# A minibinder against a CN hydrolase domain-containing protein

The target was a CN hydrolase domain-containing protein from Actinomycetes.

Target sequence, possibly a single domain: MEPGRPDRALELPEGSWWDWEVLGWDAGRLMLAACYDLTYLHGLELVFHEPLLVGCPTSFCDPVFRAPTADELARLVRQLGEEPPVVVAFETDGGGTEPVSCLIAAERLEIVQETVLRYWRADAAPGQRYAPWVRPPGEQAPAGTSGPPLTTA

Starting binder: GIKYDEKTRVEIPEYTIFKIRQIAKSIRNGRATSEYLNRLNYLFSTLGEHAPVKIEVYYDKENGDYSKLEIIIYVEYDGKKRKIII

Folding the sequences together gives this model.
Amino acid sequence: MEPGRPDRALELPEGSWWDWEVLGWDAGRLMLAACYDLTYLHGLELVFHEPLLVGCPTSFCDPVFRAPTADELARLVRQLGEEPPVVVAFETDGGGTEPVSCLIAAERLEIVQETVLRYWRADAAPGQRYAPWVRPPGEQAPAGTSGPPLTTA
Amino acid sequence: GIKYDEKTRVEIPEYTIFKIRQIAKSIRNGRATSEYLNRLNYLFSTLGEHAPVKIEVYYDKENGDYSKLEIIIYVEYDGKKRKIII
């Protein structure tokens, strides 16, 4: 079953995925991270490979996924020249008085359920994943590190 | 407790304040539900675990109206005392 098919609502793994953020956007991937609380870690990633159109807030809460509408898909065909193999639609709280209607189109969607620490912890088990910007203390960051800027606090 | 490096000791309070601002905006704009209010209080706790903090919260308590919610945070991190109005 390929996730993000345009004919259905995205289904997430079981869990509490209330708090969402654009983790990063690099030269072939848009990554969204989710958890109940993103302060220290995230537990879920949506990795959109070769993103074609991105319409969502950079930080959001309580998304409700739905199937894209026929009008939305028709508009995407007019705008992108073809129907993308991945179209994810959702409504979310952006902080205003009405929800934000969001669409993300891409060539492929990968769903990753794994604990990823957002800050260095010396007591973490060997092989623990960290967010891309995290370095052990005293380690020099490589010059020209690719990756999106950190989310504004 | 967990020992964080110098960069992290700044980043966690800054992220927490950012989230407080976002949640407060949602509450002010009509989402004053028990879930959002509980999340706001949780974020206050998180901030206090990482920095000395005093928080003042103002809203129309008589009517339970959060449309003019104001939060004043007095917090010290990165060697500076700060007053943040949300």

All structures and effects described here were computed, not measured in experiments.

## The middle of helix 1 and its neighbours

The first design combined F18Y, S26A and E70K, and it ranked worse than the start. On binder helix 1, Tyr18 kept the old ring's contact with target Ser59 and added a hydrogen bond to it, but binder Gln22 lost its own bond to that serine. Ala26 lacked the hydroxyl through which Ser26 had bonded to target Asp93. Position 70, on strand 2, made no lasting target contact in either form. The lost polar contacts probably outweighed the gain.

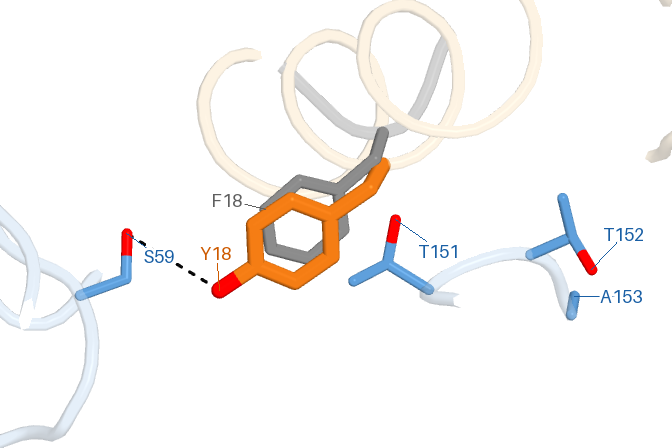
F18Y beside target Ser59 and Thr151 to Ala153, with the old side chain gray, the new one orange and target residues blue. Only one of the repeated predictions is pictured each time, with dashes for its possible hydrogen bonds; a bond that most other predictions lack is treated as absent in the text.

With I23Y and Y42V, the binder outperformed the start in silico. On helix 1, Ile23 had rested against target Trp18, whereas tyrosine offered a hydrogen bond to target Asp19. On helix 2, the small Val42 gave up the hydrogen bond and most of the packing that Tyr42 had made with target Asp37. Tyr23 therefore seemed the likelier source of the gain, although neither swap was tested alone. Both entered the running best.

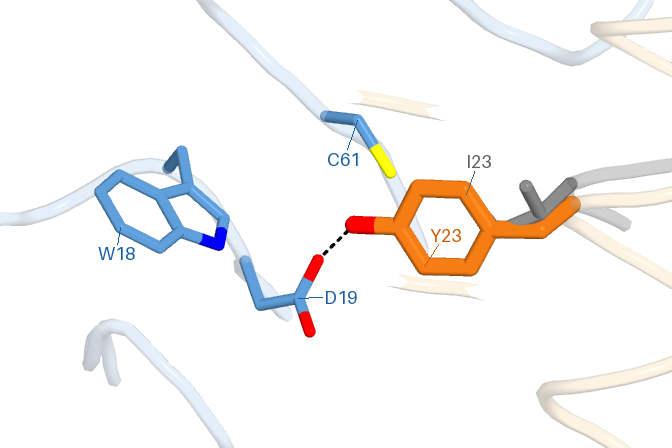
I23Y with target Trp18, Asp19 and Cys61.

## The target's glycine-rich loop

N29R and R31K together were predicted to impair binding severely. At the end of binder helix 1, Arg29 still lay against target Gly96 and Thr97 but lacked the asparagine's hydrogen bond to the Gly95 backbone. In the following binder loop, Lys31 only grazed target Asp93, where arginine had packed and formed a salt bridge. Keeping the charge did not keep the contact, perhaps because lysine lacks arginine's broad, flat array of hydrogen-bond donors.

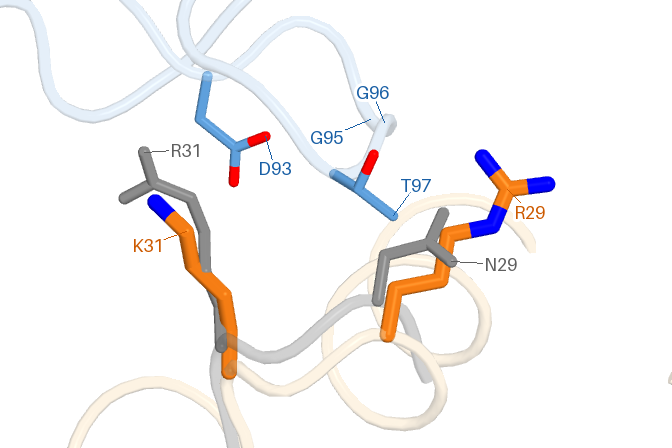
N29R and R31K beside target Asp93, Gly95, Gly96 and Thr97.

The design carrying E11D and N29Q, both on helix 1, ranked far worse than the running best. Binder Glu11 had touched target Tyr119, and Asn29 had bonded to the backbone of target Gly95. Each swap altered side-chain length by just one methylene group, yet the binder could no longer be placed reliably on the target. Reach may have mattered, but there were no trustworthy new contacts to show where.

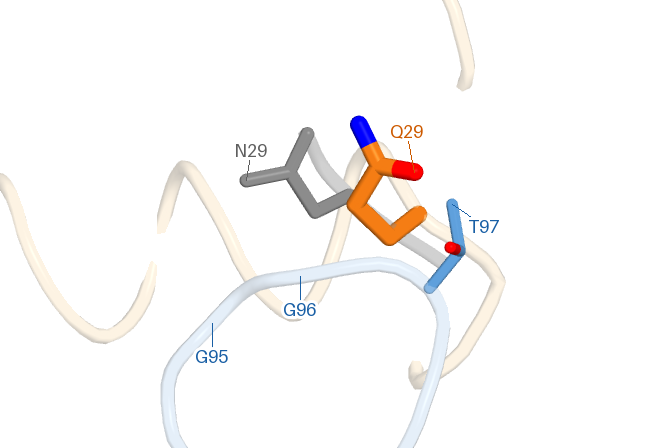
N29Q with target Gly95, Gly96 and Thr97.

## Around target Thr39 and Tyr119

T16I with T46K ranked better, and both swaps were carried forward. The two binder threonines had made only glancing contact with the target. Ile16 on helix 1 now packed against target Thr39, while Lys46 on helix 2 lay along target Thr39 and Tyr40 and formed a salt bridge with Asp37. Binder Tyr15 also gained contact with target Arg118. The longer side chains appeared to fill space that threonine had left open.

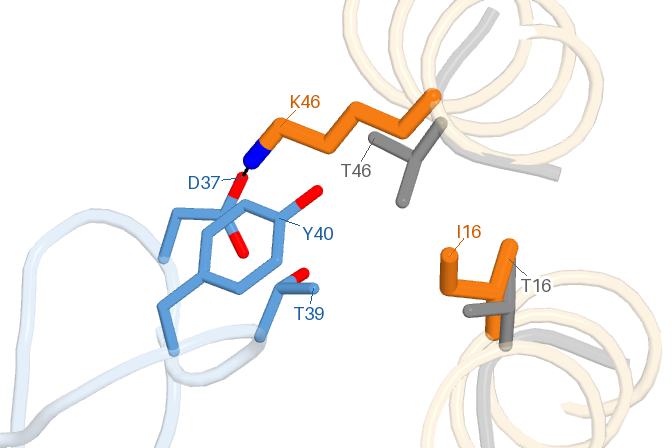
T46K and T16I with target Asp37, Thr39 and Tyr40.

Y15R and V42Y gave a design that underperformed the new running best in silico. Binder Tyr15, on helix 1, had nestled against target Leu38, Thr39 and Arg118. Arginine traded this packing for a salt bridge to target Glu21 and brought its positive charge close to Arg118. Tyr42 recovered its contacts with target Asp37, but binder Lys46 lost its salt bridge there. Lost packing and charge repulsion plausibly cost more than the new bonds returned.

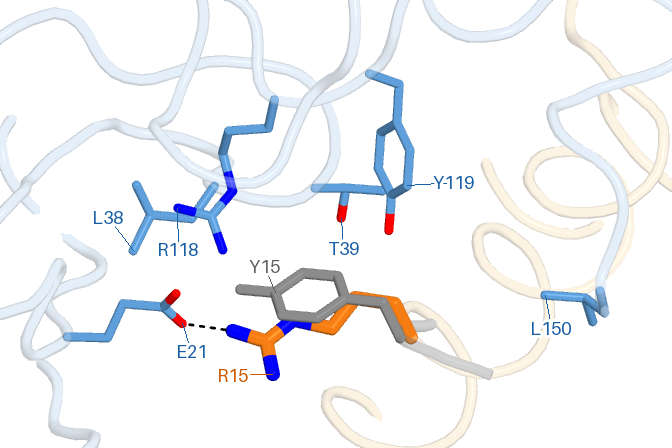
Y15R among target Glu21, Leu38, Thr39 and Arg118.

Pairing Y15R with E11L ranked far worse than the running best. Arg15 again met both target Glu21 and the like-charged Arg118. Leu11 touched target Trp133 in place of Tyr119, and binder Ile12 lost its packing against target Tyr40 and Tyr119. Although binder Glu49 gained a hydrogen bond to Tyr40, the early part of helix 1 seemed to have lost much of its aromatic support.

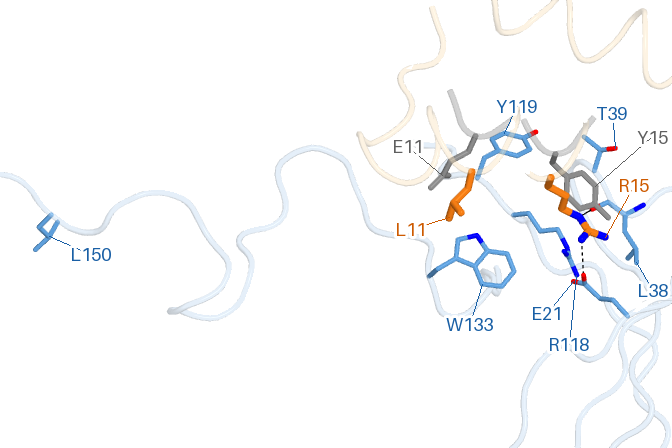
Y15R and E11L with target Glu21, Arg118, Tyr119 and Trp133.

The combination of E11L, Y15R and Q22K also underperformed the running best by a wide margin in silico. On helix 1, Lys22 kept glutamine's hydrogen bond to target Ser59 and added a salt bridge to Asp19 and contact with Cys61. However, Arg15 remained near target Arg118, and Leu11 scarcely reached target Trp133. The binder shifted, and its Tyr23 lost the hydrogen bonds to target Trp18 and Asp19 that it made in the running best. Any local benefit of lysine could not be separated from the accompanying swaps.

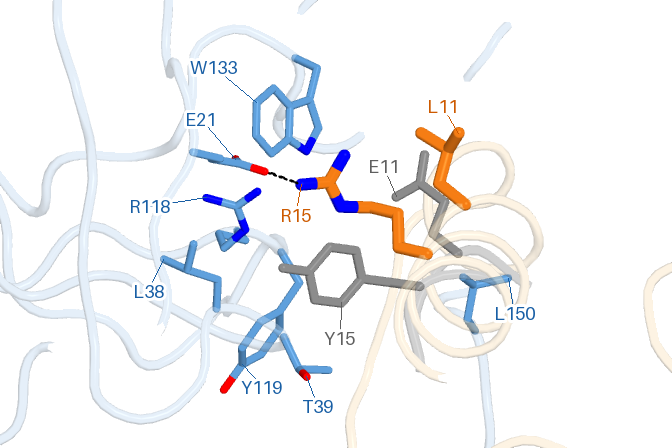
Y15R and E11L in the design that included Q22K, with target Glu21, Arg118, Tyr119 and Trp133.

## Near target Asp19 and Ser59

A large impairment of binding was predicted for I2L with K19L. In the binder's N-terminal loop, Leu2 failed to keep the isoleucine's contact with target Arg121. On helix 1, Leu19 could not replace the lysine's salt bridge to target Asp19 and merely brushed Thr39. Several binder contacts with target Trp18 also disappeared. Removing a charged partner from this acidic patch was a plausible cause, though the loop swap may have contributed.

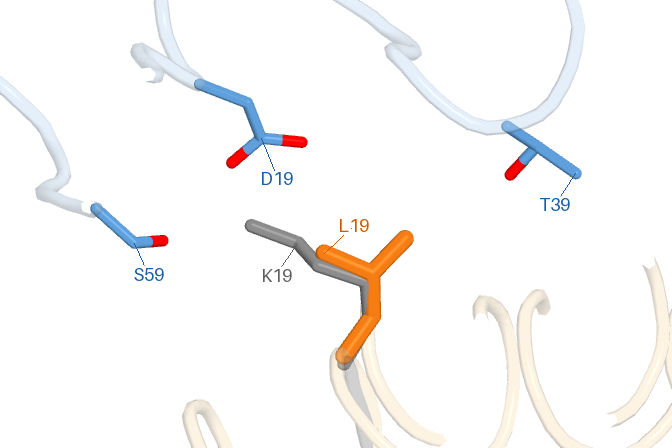
K19L with target Asp19, Thr39 and Ser59.

The design with F18L and V42T ranked far worse. In the running best, binder Phe18 leaned on target Leu150, whereas Leu18 found no stable partner. Thr42, like valine, hardly met target Asp37. Elsewhere, binder Asp5, Tyr15 and Tyr23 lost interactions with target Pro137, Arg118 and Trp18, respectively, with Tyr23 exchanging its hydrogen bond for packing. The local contacts did not readily explain so large a drop.

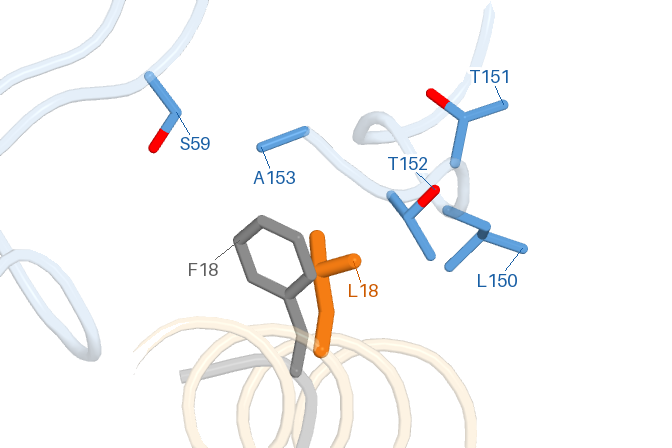
F18L beside target Ser59 and Leu150 to Ala153.

## The turn between the helices and nearby helix 2

N29L and R39S were predicted to impair binding greatly. Leu29 preserved the packing against target Gly96 and Thr97, but its side chain could not hydrogen-bond to the Gly95 backbone. On helix 2, Arg39 had lain against target Trp18 and Tyr36 and bonded to the latter's backbone, while the short serine was almost out of reach of both. Each swap removed a bond to the target's main chain, so either could have been responsible.

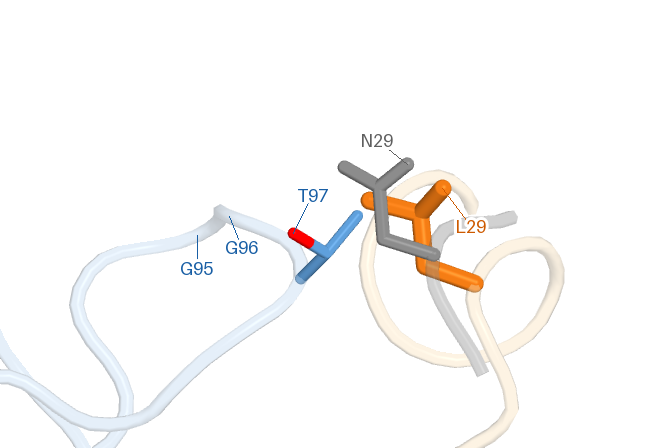
N29L with target Gly95, Gly96 and Thr97.

Together, R31Y, R39L and K46R ranked worse than the running best. Tyr31 still touched target Asp93 but lost the arginine's salt bridge to it and its hydrogen bond to the Gly96 backbone. Leu39 likewise stayed against target Trp18 and Tyr36 without the backbone bond. Arg46 retained the salt bridge to target Asp37 and contact with Tyr40, but not with Thr39. Packing alone apparently did not substitute for the polar contacts of the replaced arginines.

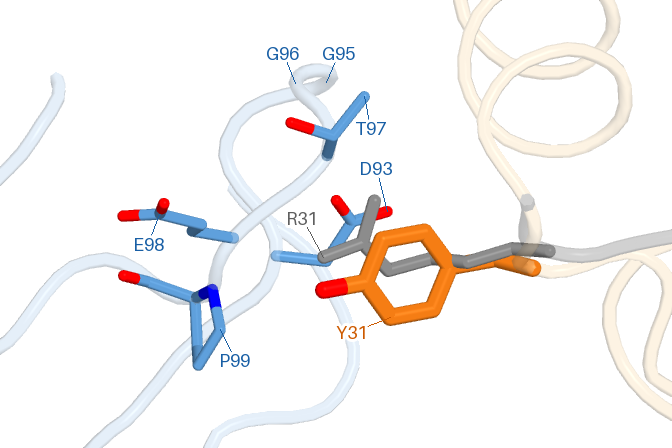
R31Y beside target Asp93 and Gly95 to Pro99.

With S26K and R31K, the binder underperformed heavily in silico. Lys26 replaced the serine's hydrogen bond to target Asp93 with packing and a salt bridge. Lys31, however, lost the arginine's salt bridge to that aspartate and its bond to target Gly96, and binder Asn29 parted from target Thr97. This loop seemed to favor a particular arrangement of donors over simply having a positive charge nearby.

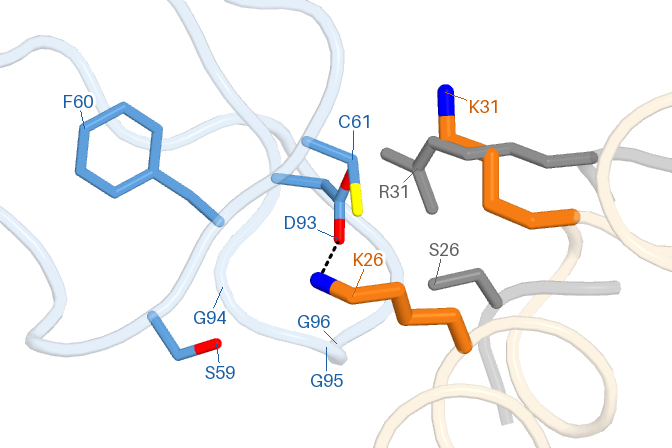
S26K and R31K with target Ser59 to Cys61 and Asp93 to Gly96.

## The target strands around Trp18 and Cys61

F18E, Q22K and V42Y were predicted to improve binding, and this design became the running best. Lys22 kept glutamine's bond to target Ser59, formed a salt bridge with Asp19, bonded to the Trp20 and Phe60 backbones, and packed along Ser59 to Cys61. Such an oxygen-rich site suits an ammonium group. Glu18 gave up the phenylalanine's contact with target Leu150, while the restored Tyr42 now rested on target Leu38. Binder Lys19 gained a salt bridge to target Glu21, although Tyr15 lost contact with target Leu38. Lys22 offered the most visible explanation, but no design isolated it.

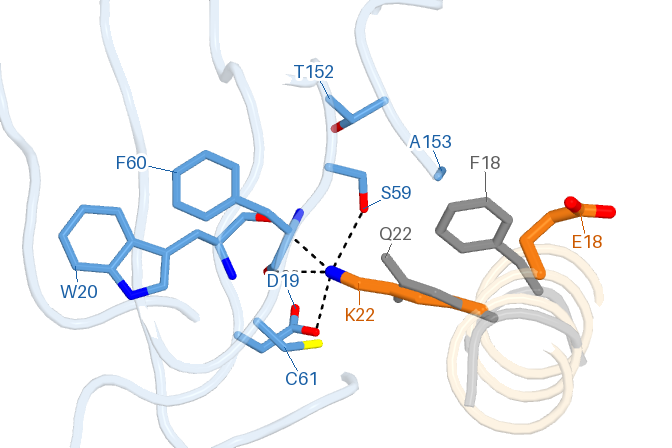
Q22K and F18E with target Asp19, Trp20, Ser59, Phe60 and Cys61.

The design bearing K3L, E18F and R39W ranked worse than this running best. Leu3 gave the binder's N-terminal loop a new contact with target Ala122, and Phe18 only skimmed target Glu21 and Ser59. Arg39, which by then packed against target Trp18 and Leu38 and paired with Asp62, gave way to a tryptophan resting on target Asp37. Binder Tyr36 also lost its bond to Asp62, and binder Lys19 its bridge to Glu21. The thinner polar network probably accounted for the decline.

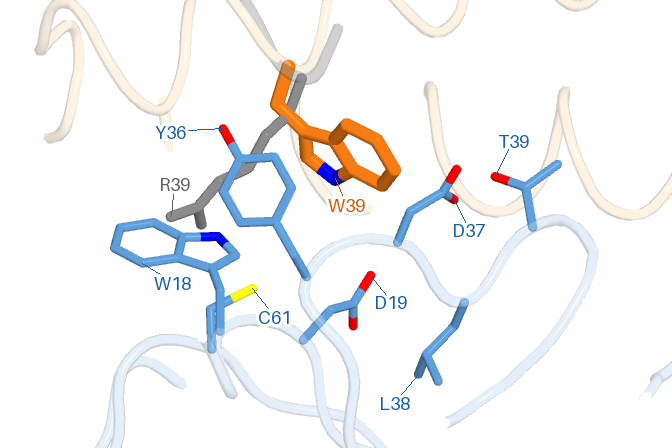
R39W among target Trp18, Asp37, Leu38 and Cys61.

Y36D with R39M, both on helix 2, ranked far worse. Binder Tyr36 had packed against target Cys61 and Asp93 and hydrogen-bonded to Asp62 and Asp93, while Arg39 had supplied a countercharge to Asp62. No dependable model of the new complex emerged. Adding a carboxylate near these aspartates while removing a positive charge may have made the surfaces repel each other.

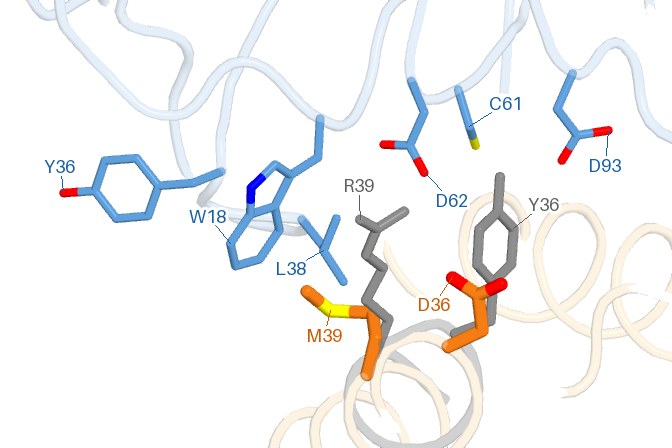
R39M and Y36D laid onto the earlier design's pose, with target Trp18, Leu38, Cys61, Asp62 and Asp93.

## The interface as a whole

The best design overall came from F18E, Q22K and V42Y, and it ranked far better than the start, with a confidently predicted interface. It differed from the starting binder by T16I, F18E, Q22K, I23Y and T46K, position 42 having returned to tyrosine.

Final binder: GIKYDEKTRVEIPEYIIEKIRKYAKSIRNGRATSEYLNRLNYLFSKLGEHAPVKIEVYYDKENGDYSKLEIIIYVEYDGKKRKIII

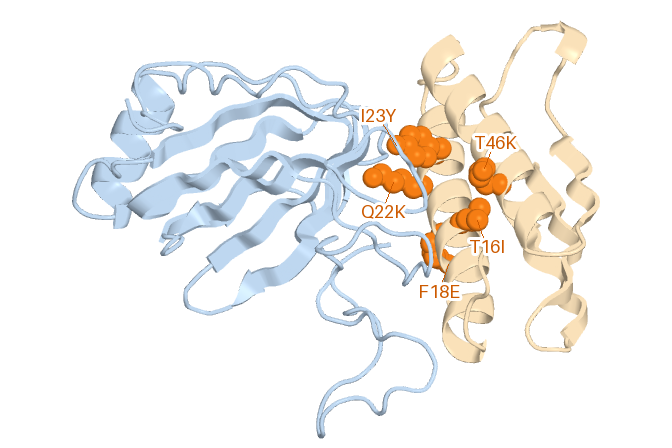
The final complex, with the target pale blue, the binder pale orange and side chains that differ from the start as orange spheres.

The predictions favored a binder that met the target's acidic residues with well-placed cations and hydroxyls, although the grouped swaps left each residue's share uncertain. Binder Lys19, Lys22 and Tyr23 surrounded target Asp19, while binder Tyr36 and Arg39 engaged target Asp62. At target Asp93 and the glycine-rich loop, the preferred binder residues were a small hydroxyl donor in Ser26, a short amide in Asn29 and a guanidinium in Arg31.

Around target Leu38 to Tyr40, Arg118 and Tyr119, the predictions favored side chains large enough to pack closely, supplied by binder Ile12, Tyr15, Ile16 and Lys46. Binder position 18 needed no steady contact, and both valine and tyrosine at 42 appeared in improved designs. The changes to avoid, on these predictions, were arginine at 15 beside target Arg118, an acid at 36, a hydrophobic residue at 19, and replacement of binder Glu11, Ser26, Asn29, Arg31 or Arg39, where even the conservative swaps tried belonged to poorer designs.